Client: The target is small ribosomal subunit protein bS20 from Myxococcota.

Target sequence: MAARAANSRNEHDETPTRRDSTMANHKQAEKRNRQRLKRRARNLLHLSTMRTYIKRVRRAIEEGDLETAQSTLPQALHAIGKANSKGVIHRRTASRYASRLTVAVNKAAAQA

Starting binder: MEEVEKLLDKLFKSVAKKGIKIIEVLVNEGVDEDIVEEVLSKIREIQRNVDSIFEIVDDLKNQ

The two are predicted to dock like this:
């Protein structure tokens, strides 16, 4: 009996053309997702930059170098803001880091 | 404590740099998006753990 050979599933109007178009859209979406994931991974560096500037300010305070602490503070605040704007840290976290660092510099300056 | 802080900073940066490379390789190899996202989440978790160690060291300095 050859019934299996007779029938195959005939394609419907959801045919290869529609599936090819759907697969092309899926392919474009996958490309956009790959680029999105690569961008999210690079945000790991924004955290490193933020931490580097925060540590520079803290070290300057520890060494009593108030000029360096005060001159570096704006760079640290900018890096904190950038990390927040890139979605790497929440606004609450950014505000806390900025406040703690500014208070530490002001306290060191008052004690000098 | 300065040496410990320098080592922790290097560790944090190394996790970031190698994490970026790991994600790029997985993406270029066509690994499923959900799997890549899970790996990225784990890399971020490692960074948060390094931050926790920094907080512990920082607390020691402030006591």
């Amino acid at each position: 009996m050859a019934a299996r050979a007779a029938n195959s599933r005939n394609e419907h109007d959801e045919t290869p053309t529609r599936r090819d178009s759907t697969m092309a859209n899926h392919k474009q979406a996958e490309k956009r997702n790959r680029q999105r994931l690569k961008r999210r991974a690079r945000n790991l560096l924004h955290l490193s930059t933020m931490r580097t500037y925060i540590k520079r300010v803290r070290r300057a305070i520890e060494e009593g170098d108030l000029e360096t602490a005060q001159s570096t503070l704006p760079q640290a605040l900018h890096a904190i803001g950038k990390a927040n704007s890139k979605g790497v840290i929440h606004r609450r976290t950014a505000s806390r880091y900025a406040s703690r660092l500014t208070v530490a510099v002001n306290k060191a300056a008052a004690q000098a | 404590m300065e040496e410990v802080e320098k080592l922790l900073d290097k560790l944090f940066k190394s996790v970031a740099k190698k994490g970026i490379k790991i994600i790029e390789v997985l993406v270029n190899e066509g690994v499923d998006e959900d799997i890549v996202e899970e790996v990225l989440s784990k890399i971020r978790e490692i960074q948060r753990n390094v931050d926790s160690i920094f907080e512990i060291v920082d607390d020691l300095k402030n006591q």

Consultant: The structures and binding effects are all computed estimates, which only experiments could confirm.

Client: Binder Asp51 forms a salt bridge with target Arg51. Is p.Asp51Glu likely to strengthen binding?

Consultant: No, it is predicted to be neutral, so the starting design stays. The longer acid gives up that bridge to hydrogen-bond and pack with target Tyr97, perhaps an even trade.

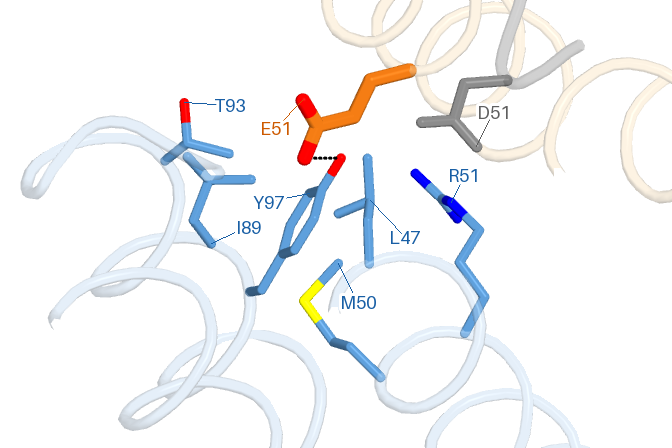
The p.Asp51Glu site, with the old side chain gray, the new one orange, and target residues including Arg51 and Tyr97 blue. Dashes in these pictures mark polar contacts in a single prediction; some don't hold up in repeat predictions, and the text doesn't count them.

Client: Binder Glu2 has no lasting target contact, while Phe12 rests against target Leu47, Ser48 and Arg51. If I introduce p.Glu2Asp and p.Phe12His, does binding go down?

Consultant: No, predicted binding holds steady, and neither is kept. Asp2 remains free, while His12 retains those partners and adds a hydrogen bond to target Ser48. One flat ring apparently substitutes for another.

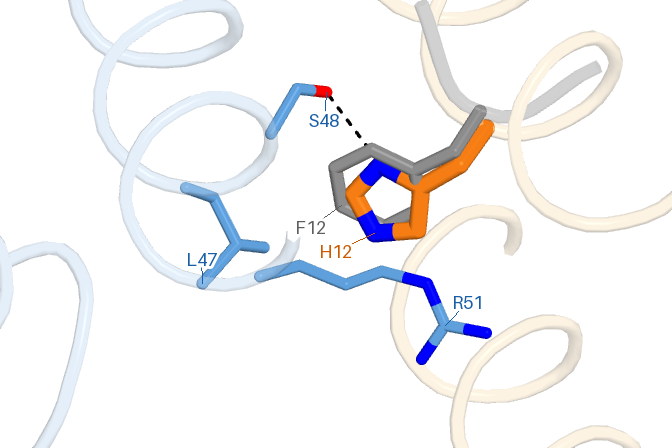
The p.Phe12His site beside target Leu47, Ser48 and Arg51.

Client: Leu40, in the binder's second helix, nestles against target Arg40, Ala41 and Leu44. If you tried p.Leu40Ile, what would you anticipate?

Consultant: A decline in predicted binding, so leucine stays. The variant has no reliable bound arrangement to inspect. Isoleucine branches right beside the backbone, which may fit poorly between closely packed helices.

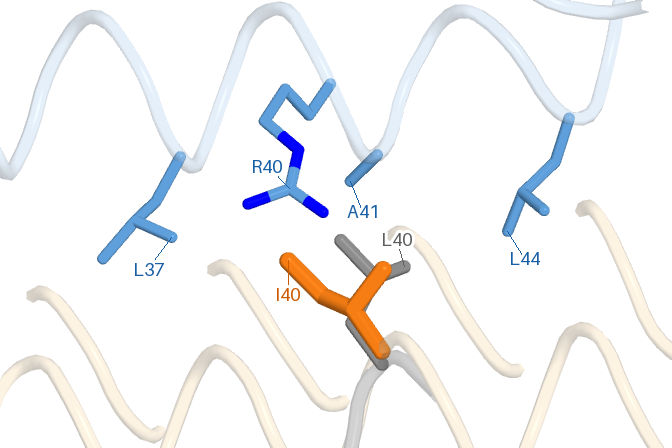
The p.Leu40Ile variant overlaid on the earlier pose, with target Leu37, Arg40, Ala41 and Leu44.

Client: Ile23, in the binder's first helix, touches target Ala41. Can you tell me whether p.Ile23Lys damages the interface?

Consultant: Yes, binding is expected to suffer badly, and the mutation is dropped. The binder can no longer be placed with confidence. Burying a long, charged side chain against a small alanine, amid positive target residues, is plausibly costly.

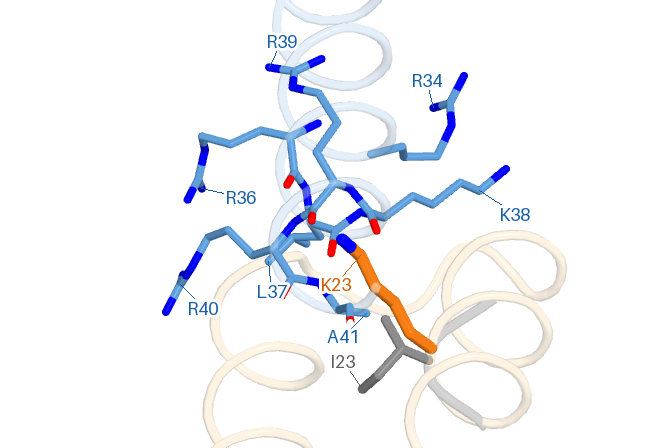
The p.Ile23Lys variant overlaid on the earlier pose, near target Leu37, Lys38, Arg40 and Ala41.

Client: Binder Asp9 lies against target Lys55, and binder Val27 against target Arg34, Leu37 and Lys38. Describe the predicted binding consequence of p.Asp9Ser with p.Val27Thr.

Consultant: None. Neither is carried forward. Ser9 makes no stable contact, and Thr27 keeps only target Arg34. New hydrogen bonds from binder Arg44 and Gln47 to the target backbone may offset the losses.

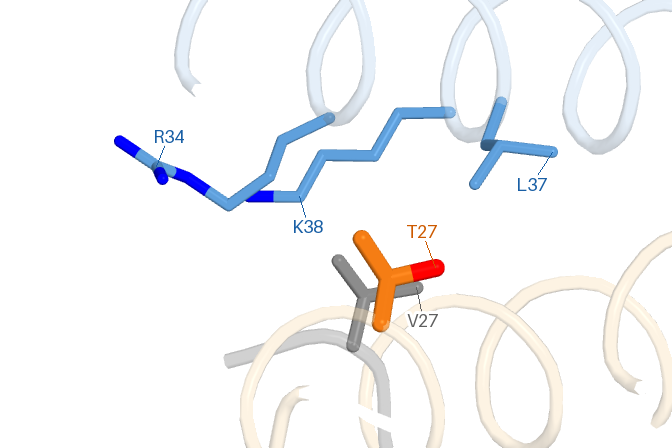
The p.Val27Thr site with target Arg34, Leu37 and Lys38.

Client: This step pairs that same valine with binder Ile20, which contacts target Ala41, Arg42 and Leu45. Are p.Ile20Ser and p.Val27Tyr likely to strengthen binding?

Consultant: No, they are predicted to weaken it greatly, so both are discarded. No dependable pose emerges. Serine may remove needed hydrophobic packing, or tyrosine may crowd the target helix; this step cannot separate the two.

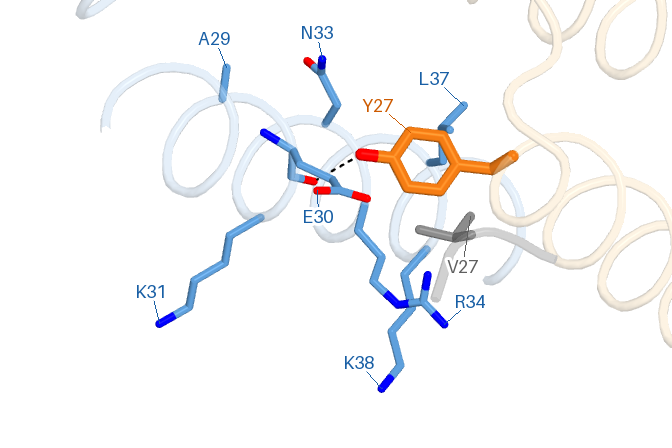
The p.Val27Tyr site near target Glu30, Arg34, Leu37 and Lys38.

Client: Back to binder Leu40, against target Arg40, Ala41 and Leu44. If I introduce p.Leu40Tyr, does binding go down?

Consultant: No, it holds steady in the prediction, and leucine remains. Tyrosine covers the same target residues. Since a larger ring is tolerated, isoleucine's difficulty probably comes from its branching rather than its size.

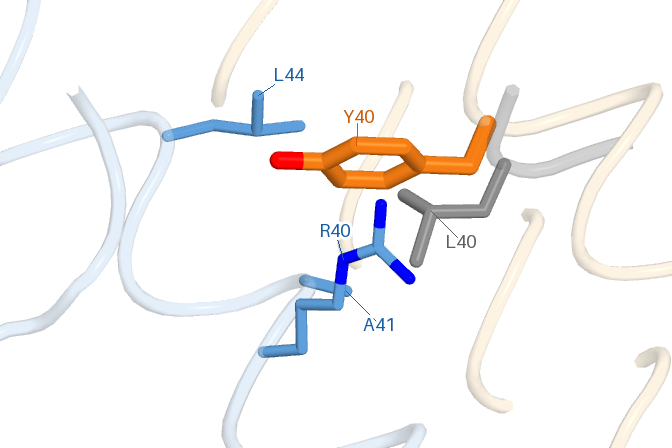
The p.Leu40Tyr site with target Arg40, Ala41 and Leu44.

Client: Binder Lys13 only grazes target Ser48 and Thr52, and binder Gly19 just brushes target Leu44. What would you anticipate from p.Lys13Gln with p.Gly19Arg?

Consultant: A steep predicted decline, so neither is kept. There is no trustworthy pose to explain it. Glycine may leave room for the target helix that a bulky, positive arginine would fill, but either mutation could be responsible.

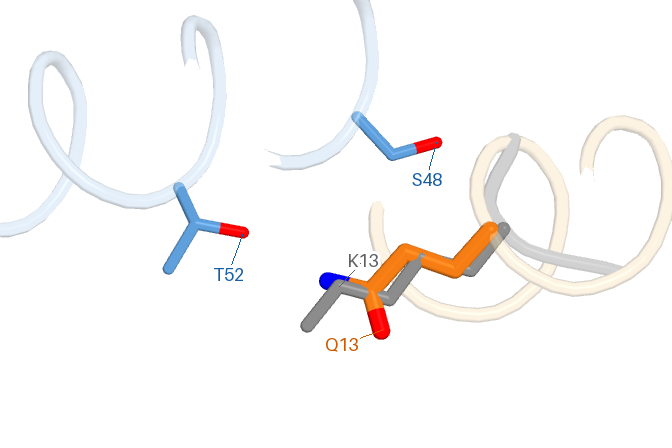
The p.Lys13Gln site overlaid on the earlier pose, with target Ser48 and Thr52.

Client: Binder Glu37 forms salt bridges with target Arg36 and Arg40 and touches target Leu37. Would you be able to tell me whether p.Glu37Arg damages the interface?

Consultant: No, modelled binding holds, though glutamate stays. The bridges vanish, and the new arginine sits near the like charge of target Arg40. Gains elsewhere, such as binder Gln47 bonding to the backbone of target Leu44, may compensate, but the contacts don't fully explain this tolerance.

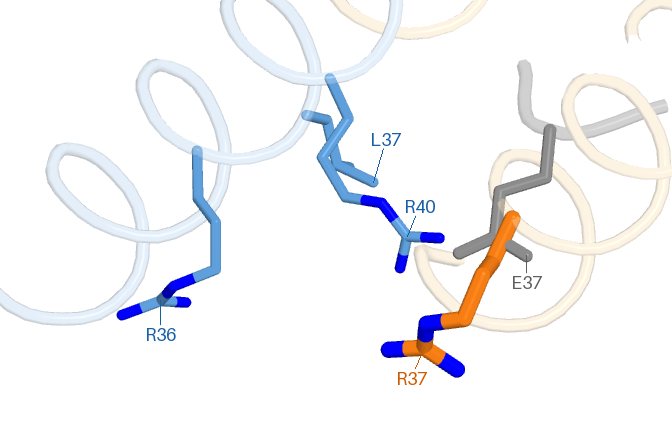
The p.Glu37Arg site with target Arg36, Leu37 and Arg40.

Client: Binder Arg44 leans on target Leu44 and Leu47. What is the predicted consequence of p.Arg44Tyr?

Consultant: Improvement. It is a large one, making this the best design so far. Tyr44 packs against target Leu44 and hydrogen-bonds to the backbone of target Arg40. Binder Arg48 also reaches a target loop, bonding to the Val88 backbone and touching His90. A neutral ring with a hydroxyl probably suits this leucine patch, surrounded by positive charge, better than arginine does.

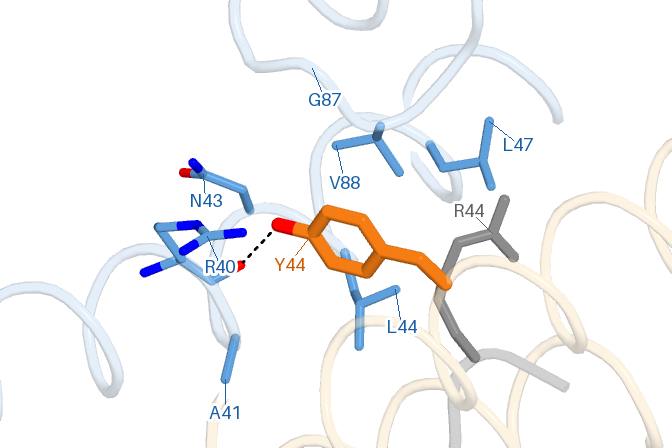
The p.Arg44Tyr site among target Arg40, Leu44, Leu47 and Val88.

Client: With Tyr44 in place, binder Phe54 rests on target Arg51. Is p.Phe54Tyr likely to strengthen binding?

Consultant: Yes, that is the prediction, and it joins Tyr44 in the best design so far. The ring still rests on target Arg51, while binder Asp9 gains a salt bridge to target Lys55. The hydroxyl has no evident partner, so local contacts leave the gain unexplained.

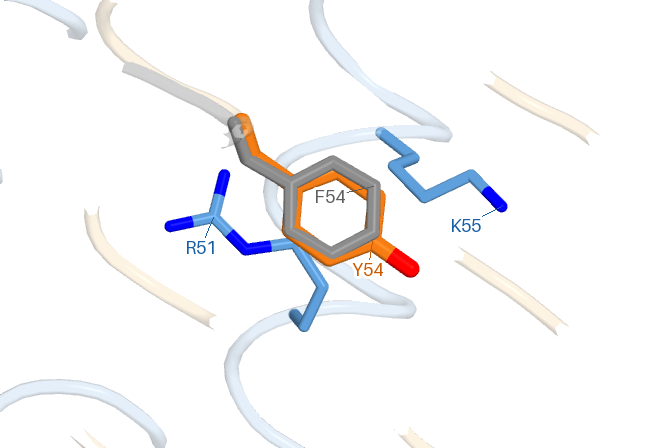
The p.Phe54Tyr site with target Arg51 and Lys55.

Client: In this design, binder Asp58 forms salt bridges with target Arg58 and Arg100. So if I introduce p.Asp58Pro, does binding go down?

Consultant: Yes, computed binding drops sharply, and aspartate stays. Pro58 makes no lasting contact, and binder Glu55 loses its bridge to target Arg51. Besides removing the charge, proline lacks the backbone amide hydrogen that a helix uses, so it may distort this segment.

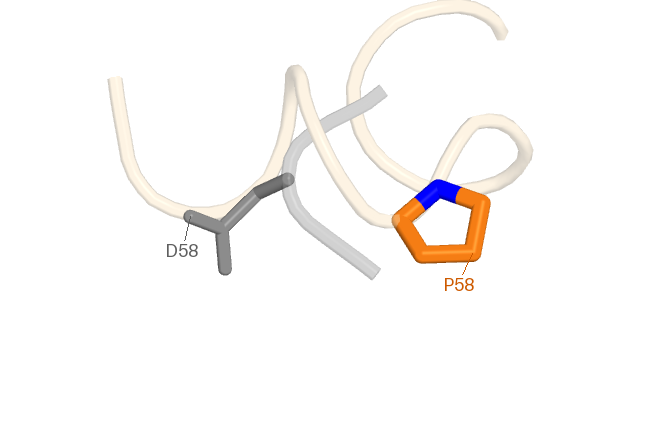
The p.Asp58Pro site, with the old binder overlaid on the new pose and no target residue near enough to draw.

Client: Binder Asp51 now contacts target Leu47, Arg51 and Tyr97. Binder Glu55 bridges target Arg51, Arg58 and Arg100 and touches that same tyrosine. If you tried p.Asp51Gly with p.Glu55Leu, what would you anticipate?

Consultant: A large decline in modelled binding, so both are rejected. Gly51 hardly reaches the target, and Leu55 lies against target Thr93 and Arg96. Removing both acids probably leaves the arginine cluster poorly compensated, and glycine may loosen the helix, though their shares are unknown.

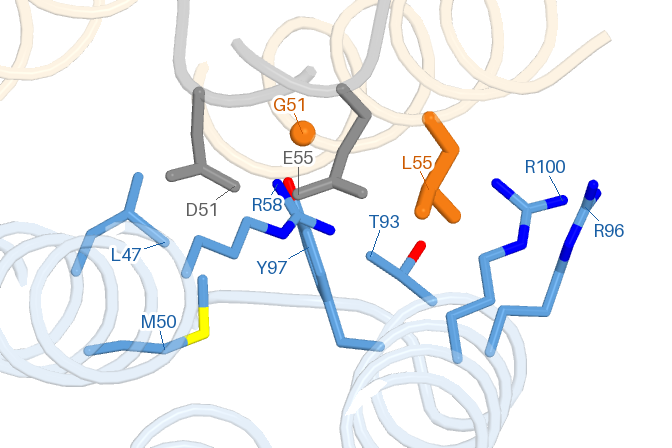
The p.Asp51Gly and p.Glu55Leu sites with target Leu47, Arg58, Thr93, Arg96, Tyr97 and Arg100.

Client: Binder Ser52 only skims target Tyr97. Can you tell me whether p.Ser52Ala harms the interface?

Consultant: No, binding is expected to hold, and serine is retained. Alanine makes the same glancing contact, suggesting that the serine hydroxyl contributes little.

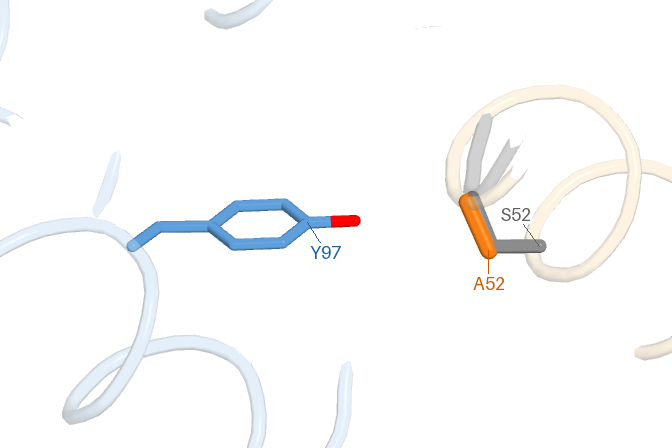
The p.Ser52Ala site beside target Tyr97.

Client: Take binder Glu55 alone, with its bridges to target Arg51, Arg58 and Arg100. Give me a verdict on the predicted effect of p.Glu55Ser.

Consultant: Decline. The fall is large, so glutamate stays. Ser55 still touches target Tyr97 but forms no salt bridges, and binder Asp58 loses its own to target Arg100. Glutamate's charge and reach seem to organize this network.

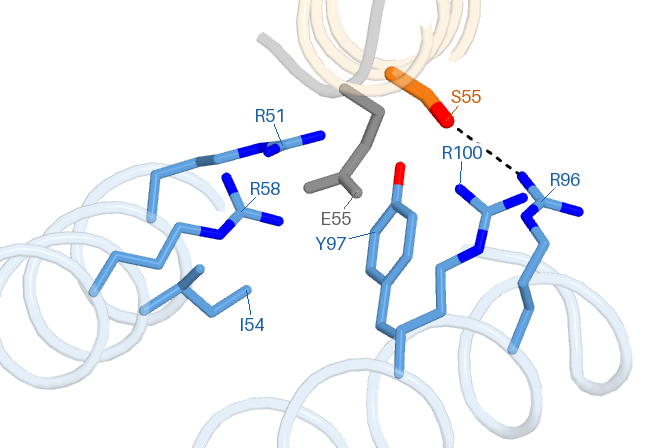
The p.Glu55Ser site with target Arg51, Arg58, Tyr97 and Arg100.

Client: At that same glutamate, between the target's arginines and Tyr97, is p.Glu55Trp likely to strengthen binding?

Consultant: No, it is predicted to weaken it severely and is set aside. Tryptophan packs against target Arg58, Tyr97 and Arg100, but the bridges are gone, and binder Arg48 loses target Val88 and Ile89. With both small and large neutral replacements faring badly, negative charge appears to be what matters.

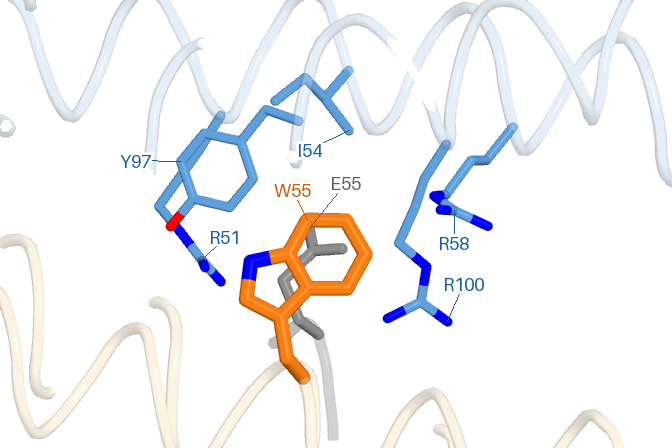
The p.Glu55Trp site among target Arg51, Ile54, Arg58, Tyr97 and Arg100.

Client: Binder Arg48 bonds to the target's Val88 backbone and lies along its Val88, Ile89 and His90. Binder Asp58 pairs with target Arg58 and Arg100. If I introduce p.Arg48Gln and p.Asp58Lys, does binding go down?

Consultant: No, predicted binding holds steady, and the pair is not adopted. The binder sits differently, however: Gln48 hydrogen-bonds to target Ser48, and Lys58 just grazes target Thr68. This step therefore says little about whether lysine is tolerated in the previous arrangement.

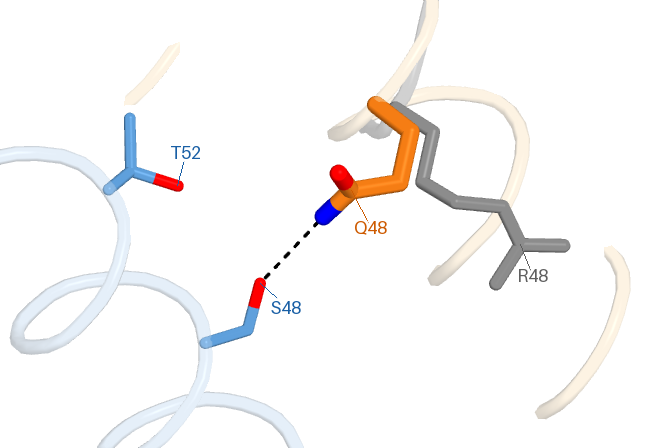
The p.Arg48Gln site with target Ser48 and Thr52, the old binder overlaid on the new pose.

Client: Binder Tyr54 lays its ring against target Arg51. If you tried p.Tyr54Arg, what outcome would you anticipate?

Consultant: A large decline in predicted binding, so tyrosine stays. Arg54 still touches target Arg51, but binder Arg48 loses its packing with target Val88 and Ile89, and binder Asp51 loses target Leu47. Setting one positive charge against another probably unsettles the binder's second helix.

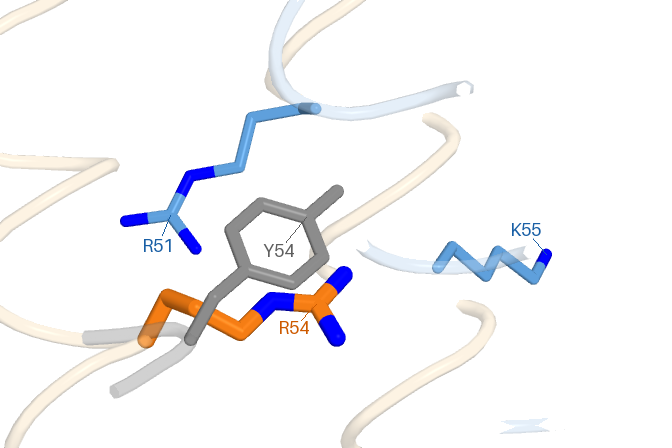
The p.Tyr54Arg site with target Arg51 and Lys55.

Client: Binder Ala16 makes only faint contact with target Leu44 and Ser48, and binder Arg48 still lies along the target's Val88 loop. Can you tell me whether p.Ala16Glu with p.Arg48Gln damages the interface?

Consultant: No, binding is predicted to benefit, so both are kept. Glu16 packs against target Leu45, and Gln48 preserves the hydrogen bond to the target's Val88 backbone. The backbone of binder Glu55 adds a hydrogen bond with target Arg100. Both mutations make the binder more negative, which plausibly suits this basic target, but neither is tested alone, so neither can take the credit.

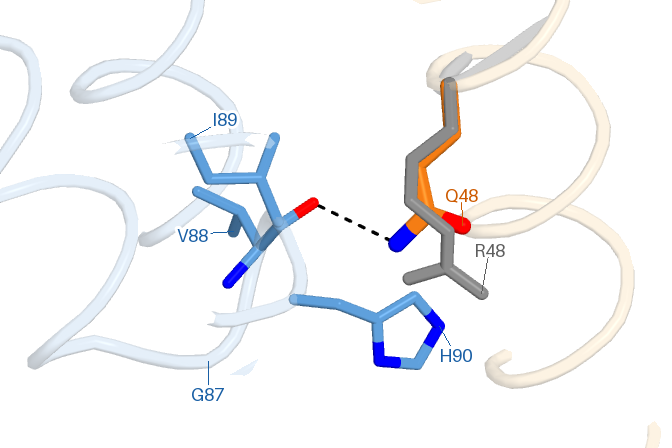
The p.Arg48Gln site with target Gly87, Val88, Ile89 and His90.

Client: Which design is best overall?

Consultant: The one carrying p.Ala16Glu, p.Arg44Tyr, p.Arg48Gln and p.Phe54Tyr. It is predicted to bind far better than the start, with a confidently modelled interface.

Final binder: MEEVEKLLDKLFKSVEKKGIKIIEVLVNEGVDEDIVEEVLSKIYEIQQNVDSIYEIVDDLKNQ

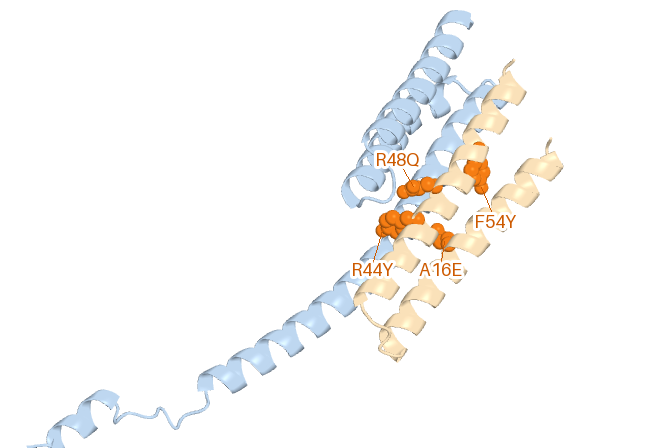
The whole final complex, with the target pale blue, the binder pale orange, and side chains that differ from the start as orange spheres.

Client: What does this target want from a binder?

Consultant: The predictions favor nonpolar packing along the target helix from Leu37 to Leu47, flanked by acids that meet its arginines. Binder Ile20, Ile23, Val27 and Leu40 supply that packing, with a ring at position 12; tyrosine also serves at 40. Tyrosine at binder position 44 brings the largest predicted gain, and another at 54 helps. Binder Asp51, Glu55 and Asp58 face target Arg51, Arg58 and Arg100, with the clearest case for an acid at 55. Binder Glu16 and Gln48 are favored as a pair.

In the binder, the predictions argue against positive charge at 23 or 54, isoleucine at 40, neutral replacements at 55 and proline at 58. They also disfavor Ser20 with Tyr27, and Gln13 with Arg19, though the blame within each pair remains open.